A minibinder against conserved oligomeric Golgi complex subunit 5

The starting design was an 87-residue minibinder that laid two helices and their adjoining loops against a largely helical surface of conserved oligomeric Golgi complex subunit 5 from Heligmosomoides polygyrus. All structures and binding effects described here were predicted by computation, not measured in a laboratory.

Target sequence: LADYIIQLFLLNATLLRPLTDAIRRQLRADFNSLLDAVDTKLSPSEKYQDRDKLLSVFSIGQEGSTDVHDAQLPAWVYVHILIADSPSSLVSPNASVEWTVEQYVKWCCEHSDLEIISFLSGLMTSYTTSVINRHETQYVPHYPTIMELVKKATAGSTT

Starting binder sequence: MYVNENGDFVVVIKQESREEALSFAENFLKFDNENRRMFIESRLIFVGEVDLMTLSVEVIENDDGSVEIIATDEDSGFRFIIRLVIQ

Predicted starting complex, target first:
């Protein structure tokens, strides 16, 4: 139950756009309060134990942010927030299939980490086609980081 | 995506017209090699590690109206084909 609640919060929070500094601060505070409530009113999470690393997710994409290769969170968490921190020319995952955020979140809850990453990989390849169709010469700044995460998550599942 | 009889990787992209297909090919040629490489590599994630060092690009217009962009890694001979089909 704890793991599900934490995952559900992360799904909804990392899809919020635009990702301003004020929003990031509010999300960290809300997540911290959620983690307190889970620890006191439910059994502590077996999977999500390092609070500082969990909270650091909302610093991703900012100057001085560090490791996107954190084994504690699934790669799709980091991909979602990097998309949210990108220009709108890189559409959100739910918009790419004309779903509401709620429909996309429900889909994610019903699918594996690898299935979510595969969906996001397809979103990114469609994005590269759209860049060429729009006569643009550059991908969004986070593109290399997003693709590195997708590649690593895919390779890890095939070892 | 599929692998053709020569072992080349082929991706099919739908276009609304021949004019759009030629415009797509022209824009792909305007990319620098890093952006071309990133386009190709994003589609090869499940294939494994492919080092694309120097890409040569050729555009072929077929009799059926389709346009093919053939990217060849000059070091390995690896070929990736973008097949633009009119629909």
């Amino acid at each position: 139950l704890a793991d599900y609640i934490i995952q559900l919060f992360l799904l909804n929070a990392t899809l919020l756009r635009p990702l301003t500094d004020a929003i990031r601060r509010q999300l960290r505070a809300d997540f911290n309060s959620l983690l307190d409530a889970v620890d006191t009113k439910l059994s502590p999470s077996e999977k999500y134990q390092d609070r500082d690393k969990l909270l650091s997710v909302f610093s991703i994409g900012q100057e001085g942010s560090t490791d996107v290769h954190d084994a504690q969170l699934p790669a799709w968490v980091y991909v979602h927030i990097l998309i949210a921190d990108s220009p709108s020319s890189l559409v959100s995952p739910n918009a790419s299939v004309e779903w509401t955020v709620e429909q996309y979140v429900k889909w994610c809850c019903e699918h594996s980490d690898l299935e979510i990453i595969s969906f996001l990989s397809g979103l990114m390849t469609s994005y590269t086609t759209s860049v060429i169709n729009r006569h643009e010469t550059q991908y969004v700044p986070h593109y290399p980081t997003i693709m590195e995460l997708v590649k690593k998550a895919t390779a890890g599942s095939t070892t | 995506m599929y692998v053709n009889e020569n072992g080349d990787f082929v991706v099919v992209i739908k276009q609304e017209s021949r004019e759009e297909a030629l415009s797509f090919a022209e824009n792909f040629l305007k990319f620098d090699n890093e952006n071309r490489r990133m386009f190709i590599e994003s589609r090869l994630i499940f294939v494994g590690e492919v080092d694309l060092m120097t890409l040569s690009v050729e555009v072929i217009e077929n009799d059926d109206g389709s346009v093919e962009i053939i990217a060849t890694d000059e070091d390995s001979g690896f070929r990736f084909i973008i097949r633009l089909v009119i629909q």

Below, residues numbered up to 87 belong to the binder and those above 120 to the target. F24, F28, F31 and F39 gathered around the target's I132. N27 hydrogen-bonded to H135 and the backbone of I132, while N35 bonded to the loop containing T137 and Y139. From the second helix, M38 lay against Y139 and Y143, and R43 formed hydrogen bonds with T128, T129 and the backbone of T125. I45 and F46 rested near T154. Each step mutated the best design so far, called the parent.

The first step combined F31L, S42T, R43F and E49D, and the variant was expected to bind far more weakly than the parent. It could not be placed reliably on the target. F31 had touched V131, I132, T137 and Y139, whereas S42 and E49 had been peripheral. Phenylalanine cannot reproduce the side-chain hydrogen bonds of R43, a plausible cause, although no mutation was isolated.

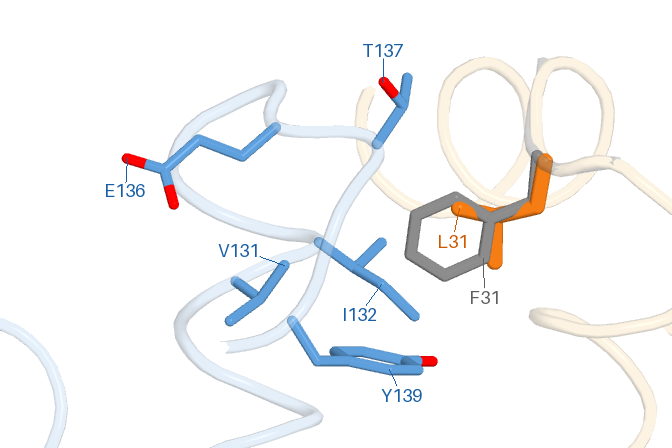
F31L near target residues V131, I132, T137 and Y139, with the old side chain in gray, the new one in orange and the target in blue. In every panel, a dashed line is a polar contact in that particular model; some don't hold up in repeat predictions, and the text doesn't count them.

As a result of F28V, predicted affinity decreased. Valine still reached I132 from the first helix, so the contacts alone did not explain the loss. It offers less surface than an aromatic ring and suits helices poorly, either of which may have mattered.

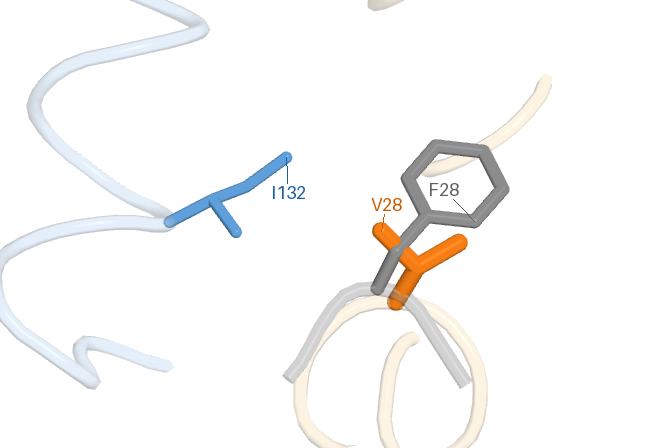
F28V beside the target's I132.

The computed effect of S42T on binding was essentially nil. Serine, in the second helix, had only grazed the target. Threonine settled against M124, T125 and M147 and hydrogen-bonded to Y143, and I45 also reached M147. These added contacts brought no clear benefit, and the parent was retained.

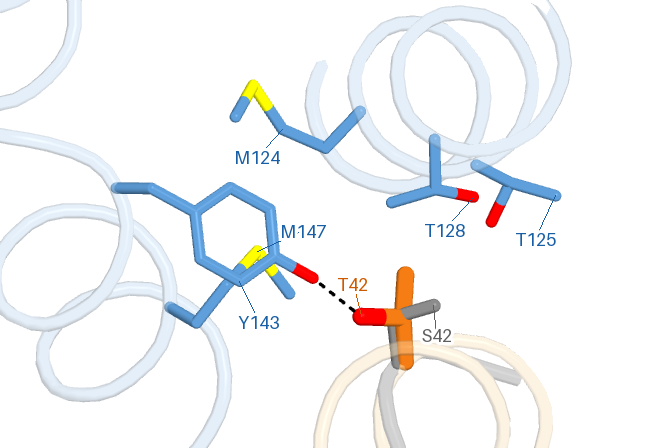
S42T among target residues M124, T125, T128, Y143 and M147.

The variant carrying S23H and F24V was expected to bind more weakly than the parent. Histidine leaned on H135, which serine had hardly reached, while valine kept I132 but gave up T129 and N133. Despite new hydrogen bonds elsewhere, N27 lost its bond to H135 and F28 left I132. The first helix may have sat less well, through either mutation.

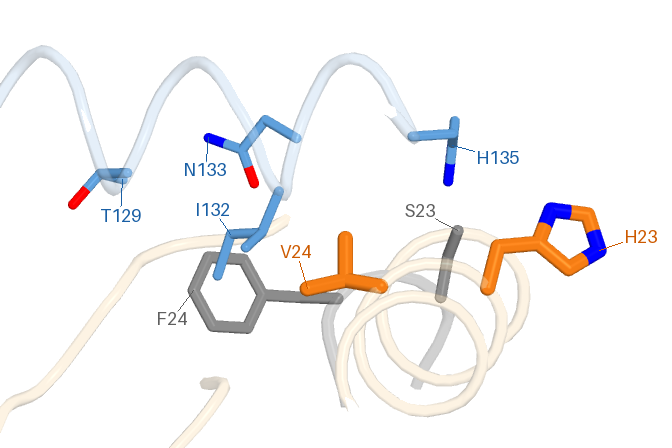
F24V and S23H with target residues T129, I132, N133 and H135.

With N27G, predicted affinity increased. Glycine surrendered the asparagine's hydrogen bonds and scarcely met I132 or H135, and I13 lost touch with T129. However, the backbone of S23 and the side chain of K30 now bonded to H135. Removing a side chain apparently let the histidine find better partners along the first helix. This variant became the parent.

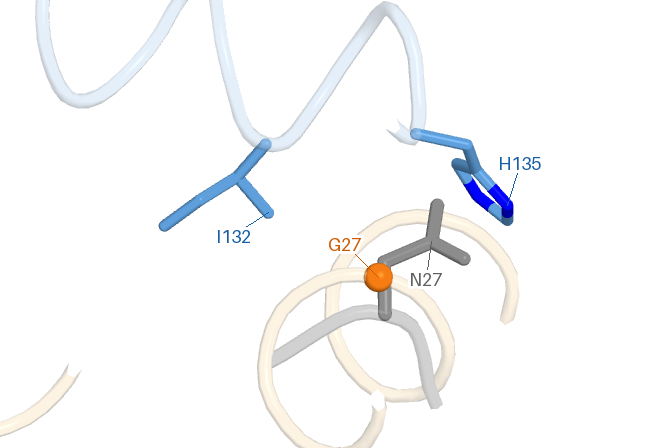
N27G beside the target's I132 and H135.

The modelled effect of R43K was strongly unfavorable, and no dependable binding arrangement emerged. Lysine preserved the positive charge but lacked the flat, branched guanidinium group that can donate hydrogen bonds in several directions. The site around T125, T128 and T129 thus seemed to need that geometry more than charge alone.

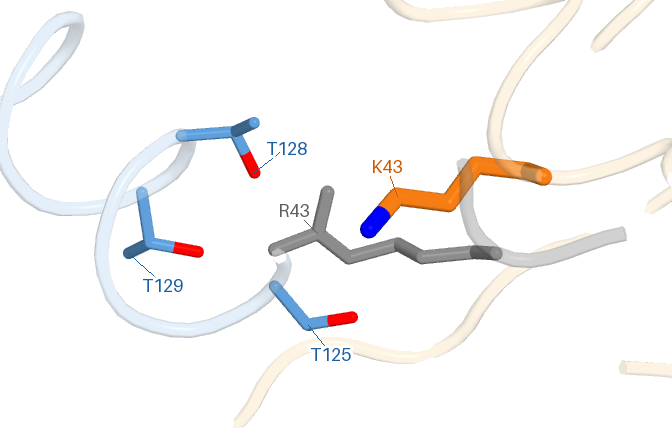
R43K facing target residues T125, T128 and T129.

The R43W variant was expected to bind far more weakly than the parent. Tryptophan still lay against T125 but made none of the arginine's hydrogen bonds, and a salt bridge that the parent formed between E49 and K151 disappeared. Bulk appeared to be no substitute for polar bonding to the threonines.

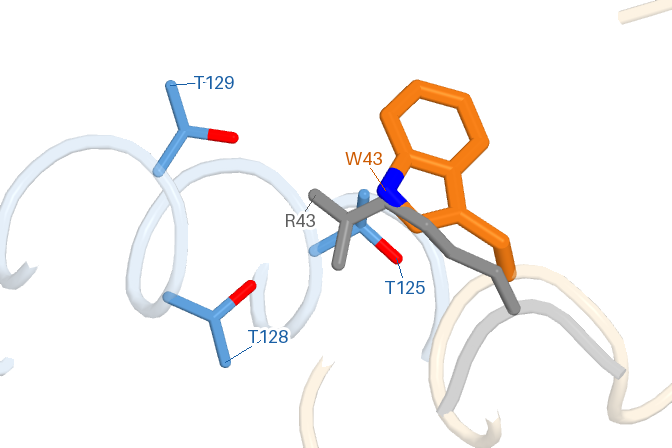
R43W facing target residues T125, T128 and T129.

As a result of Q15G and F31L, predicted affinity rose. Q15, on a strand, had only brushed N133, and glycine made no lasting contact. Leucine in the loop kept I132 and T137 but released V131 and Y139, while the backbone bond from M38 to Y143 and the E49 salt bridge were lost. The contacts did not account for the gain. Both mutations were carried forward, and their success suggested that F31L alone had not spoiled the first step.

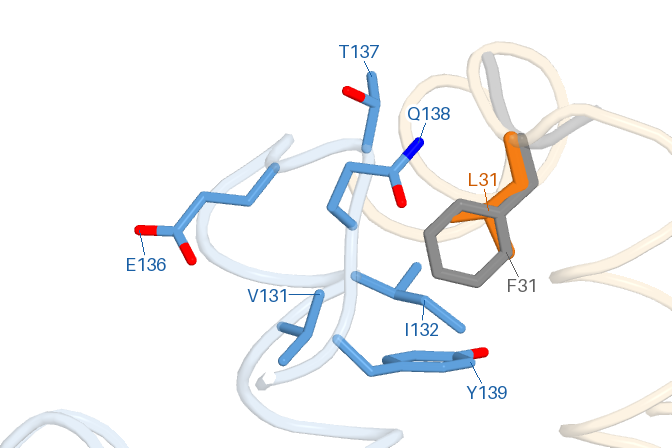
F31L beside target residues V131, I132 and the loop from E136 to Y139.

The joint effect of G15Q, F24A, F28Y and F46G on computed binding was favorable. The restored glutamine again brushed N133. Alanine kept only I132 of the former partners of F24, tyrosine maintained an aromatic contact with I132, and glycine largely withdrew from T154. I13 regained T129. Less bulk may have allowed a closer fit, but no single mutation could be credited. The variant became the parent, and it also showed the E49 salt bridge.

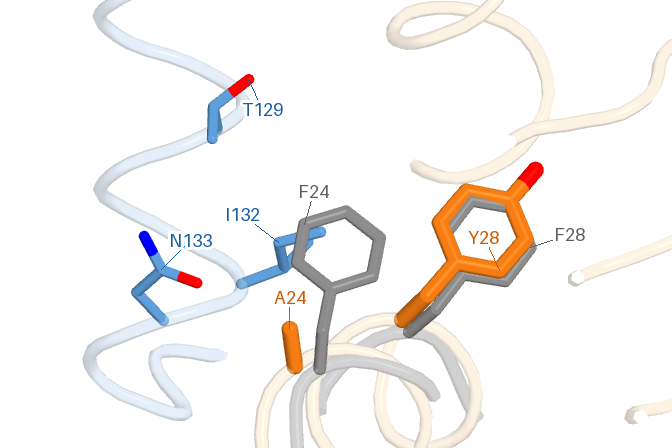
F24A and F28Y near target residues T129, I132 and N133.

A variant with A24E, E26F, K30Y and R43Q was expected to bind far more weakly, and its position on the target was uncertain. It introduced a charge beside the nonpolar I132, replaced E26 and K30 around H135 with aromatic rings, and removed the arginine. Any of these could have contributed.

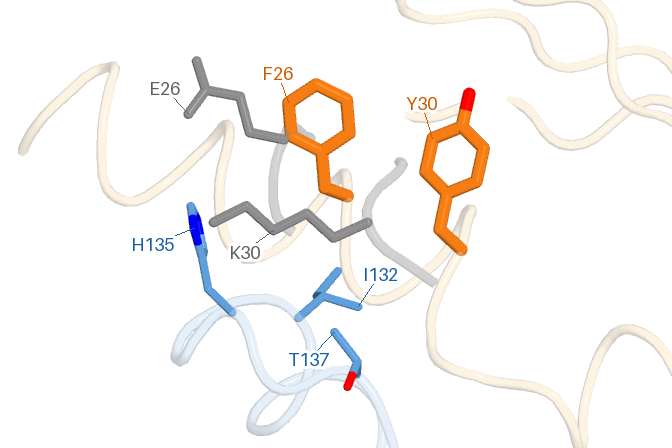
K30Y and E26F near target residues I132, H135 and T137, with the variant laid onto the parent's pose.

Following G27P, K30L, F39I and R43E, predicted affinity fell sharply, leaving no trustworthy model of the complex. Proline tends to break helices, leucine could not keep the hydrogen bond from K30 to H135, and isoleucine removed the ring lying against T128 and I132. Glutamate replaced the donors of R43 with acceptors. These liabilities could not be separated.

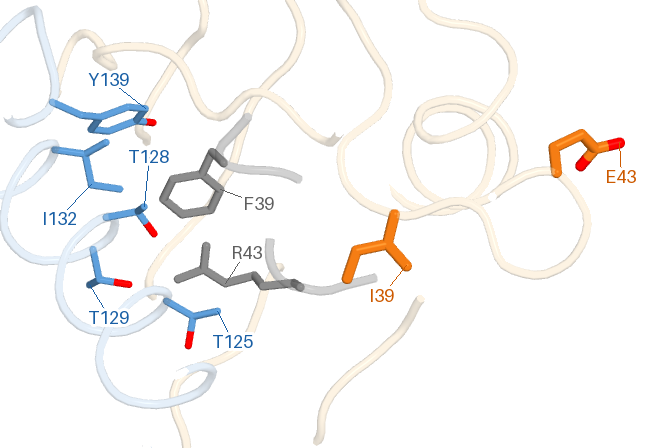
F39I and R43E near target residues T125, T128, T129, I132 and Y139, with the variant laid onto the parent's pose.

The computed effect of G27F, L31V, S42Q and G46H was strongly unfavorable, again without a settled placement. Although R43 remained, a ring now filled the position beside I132 and H135 where glycine had helped, which suggested crowding. The shorter valine near T137, or the larger residues at the lightly engaged positions 42 and 46, may also have interfered.

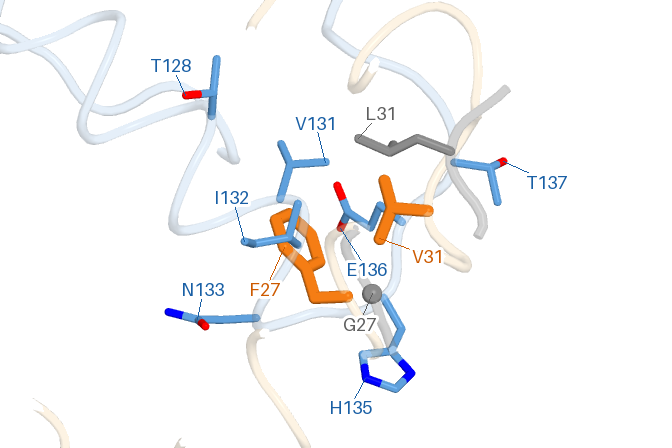
G27F and L31V near target residues including I132, H135 and T137, with the variant laid onto the parent's pose.

The variant with A24F and R43Q was expected to show weaker binding than the parent. Phenylalanine recovered T129 as I13 lost it, and M38 reached P144, but the shorter glutamine merely grazed T125. The missing arginine hydrogen bonds were the likeliest cause. Since this loss was milder than in the earlier step containing R43Q, the other mutations there had probably added to the damage.

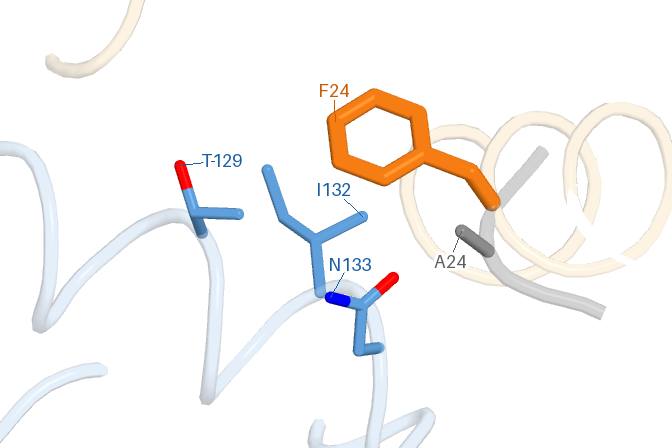
A24F near target residues T129, I132 and N133.

As a result of S23D, Y28F, L31R and E49K, predicted affinity dropped steeply, and the binder could not be positioned with confidence. Aspartate altered a hydrogen-bonding partner of H135, arginine brought charge to the contact with I132, and lysine set a like charge opposite K151. Y28F restored a ring tolerated earlier and seemed the least likely culprit.

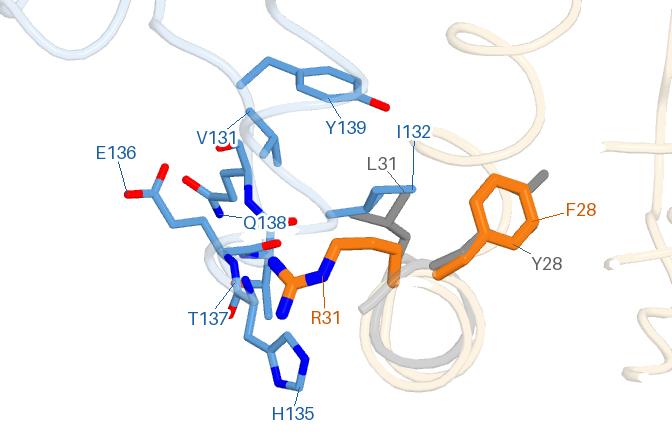
L31R and Y28F near target residues including I132, T137 and Y139, with the variant laid onto the parent's pose.

The modelled effect of A24M, M38Q, F39Y and E49Q was unfavorable. Methionine kept I132, and tyrosine kept T128 and I132, but Q38 lost Y139 and Q49 lost the salt bridge. L31 and D32 gained contacts with the target loop, while I13 left T129. Though unchanged, R43 lost its hydrogen bonds to T125 and T128, which may have contributed to the decline.

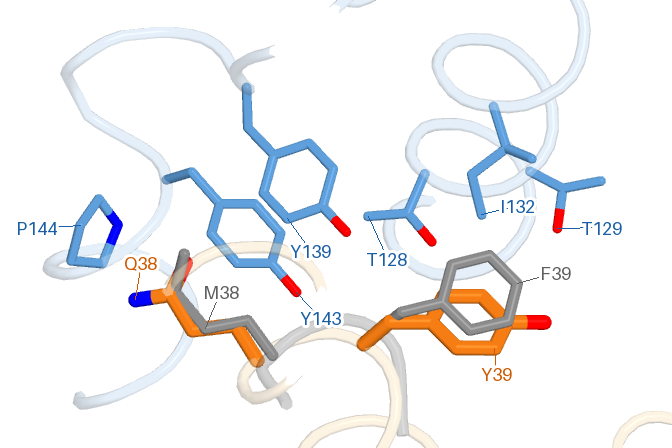
F39Y and M38Q near target residues including T128, I132, Y139 and Y143.

The best design overall came from the ninth step and differed from the start by F24A, N27G, F28Y, F31L and F46G. It was predicted to bind far better than the starting design, with a confidently modelled interface.

Final binder sequence: MYVNENGDFVVVIKQESREEALSAAEGYLKLDNENRRMFIESRLIGVGEVDLMTLSVEVIENDDGSVEIIATDEDSGFRFIIRLVIQ

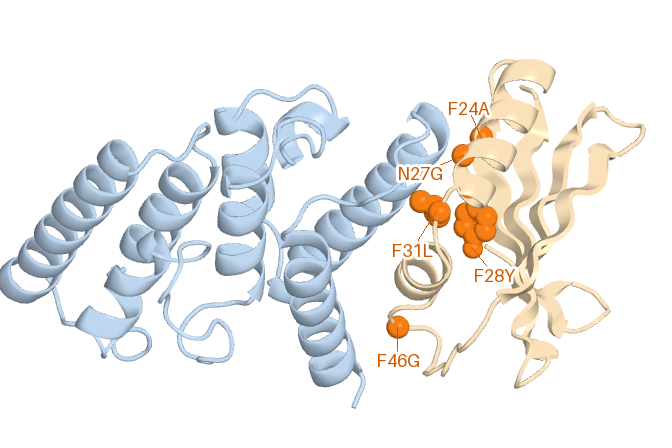
The final complex, with the target in pale blue, the binder in pale orange and the side chains that differ from the start as orange spheres.

For this target, the predictions most clearly favored arginine at binder position 43, hydrogen-bonding to T125, T128 and T129. Every variant replacing it fared worse, even with lysine. Around I132 they favored a nonpolar cluster with aromatic rings at 28 and 39, leucine at 31 and room for alanine at 24. Glycine at 27, with S23 and K30 as polar partners, suited H135. The best design also kept N35 bonded to the target loop, M38 against Y139 and Y143, I45 near V150 and T154, and E49 paired with K151, although these were never tested singly. The predictions argued against valine at 28 and, less firmly, against bulk or proline at 27 and new charges beside I132. Additional contacts were not in themselves an advantage.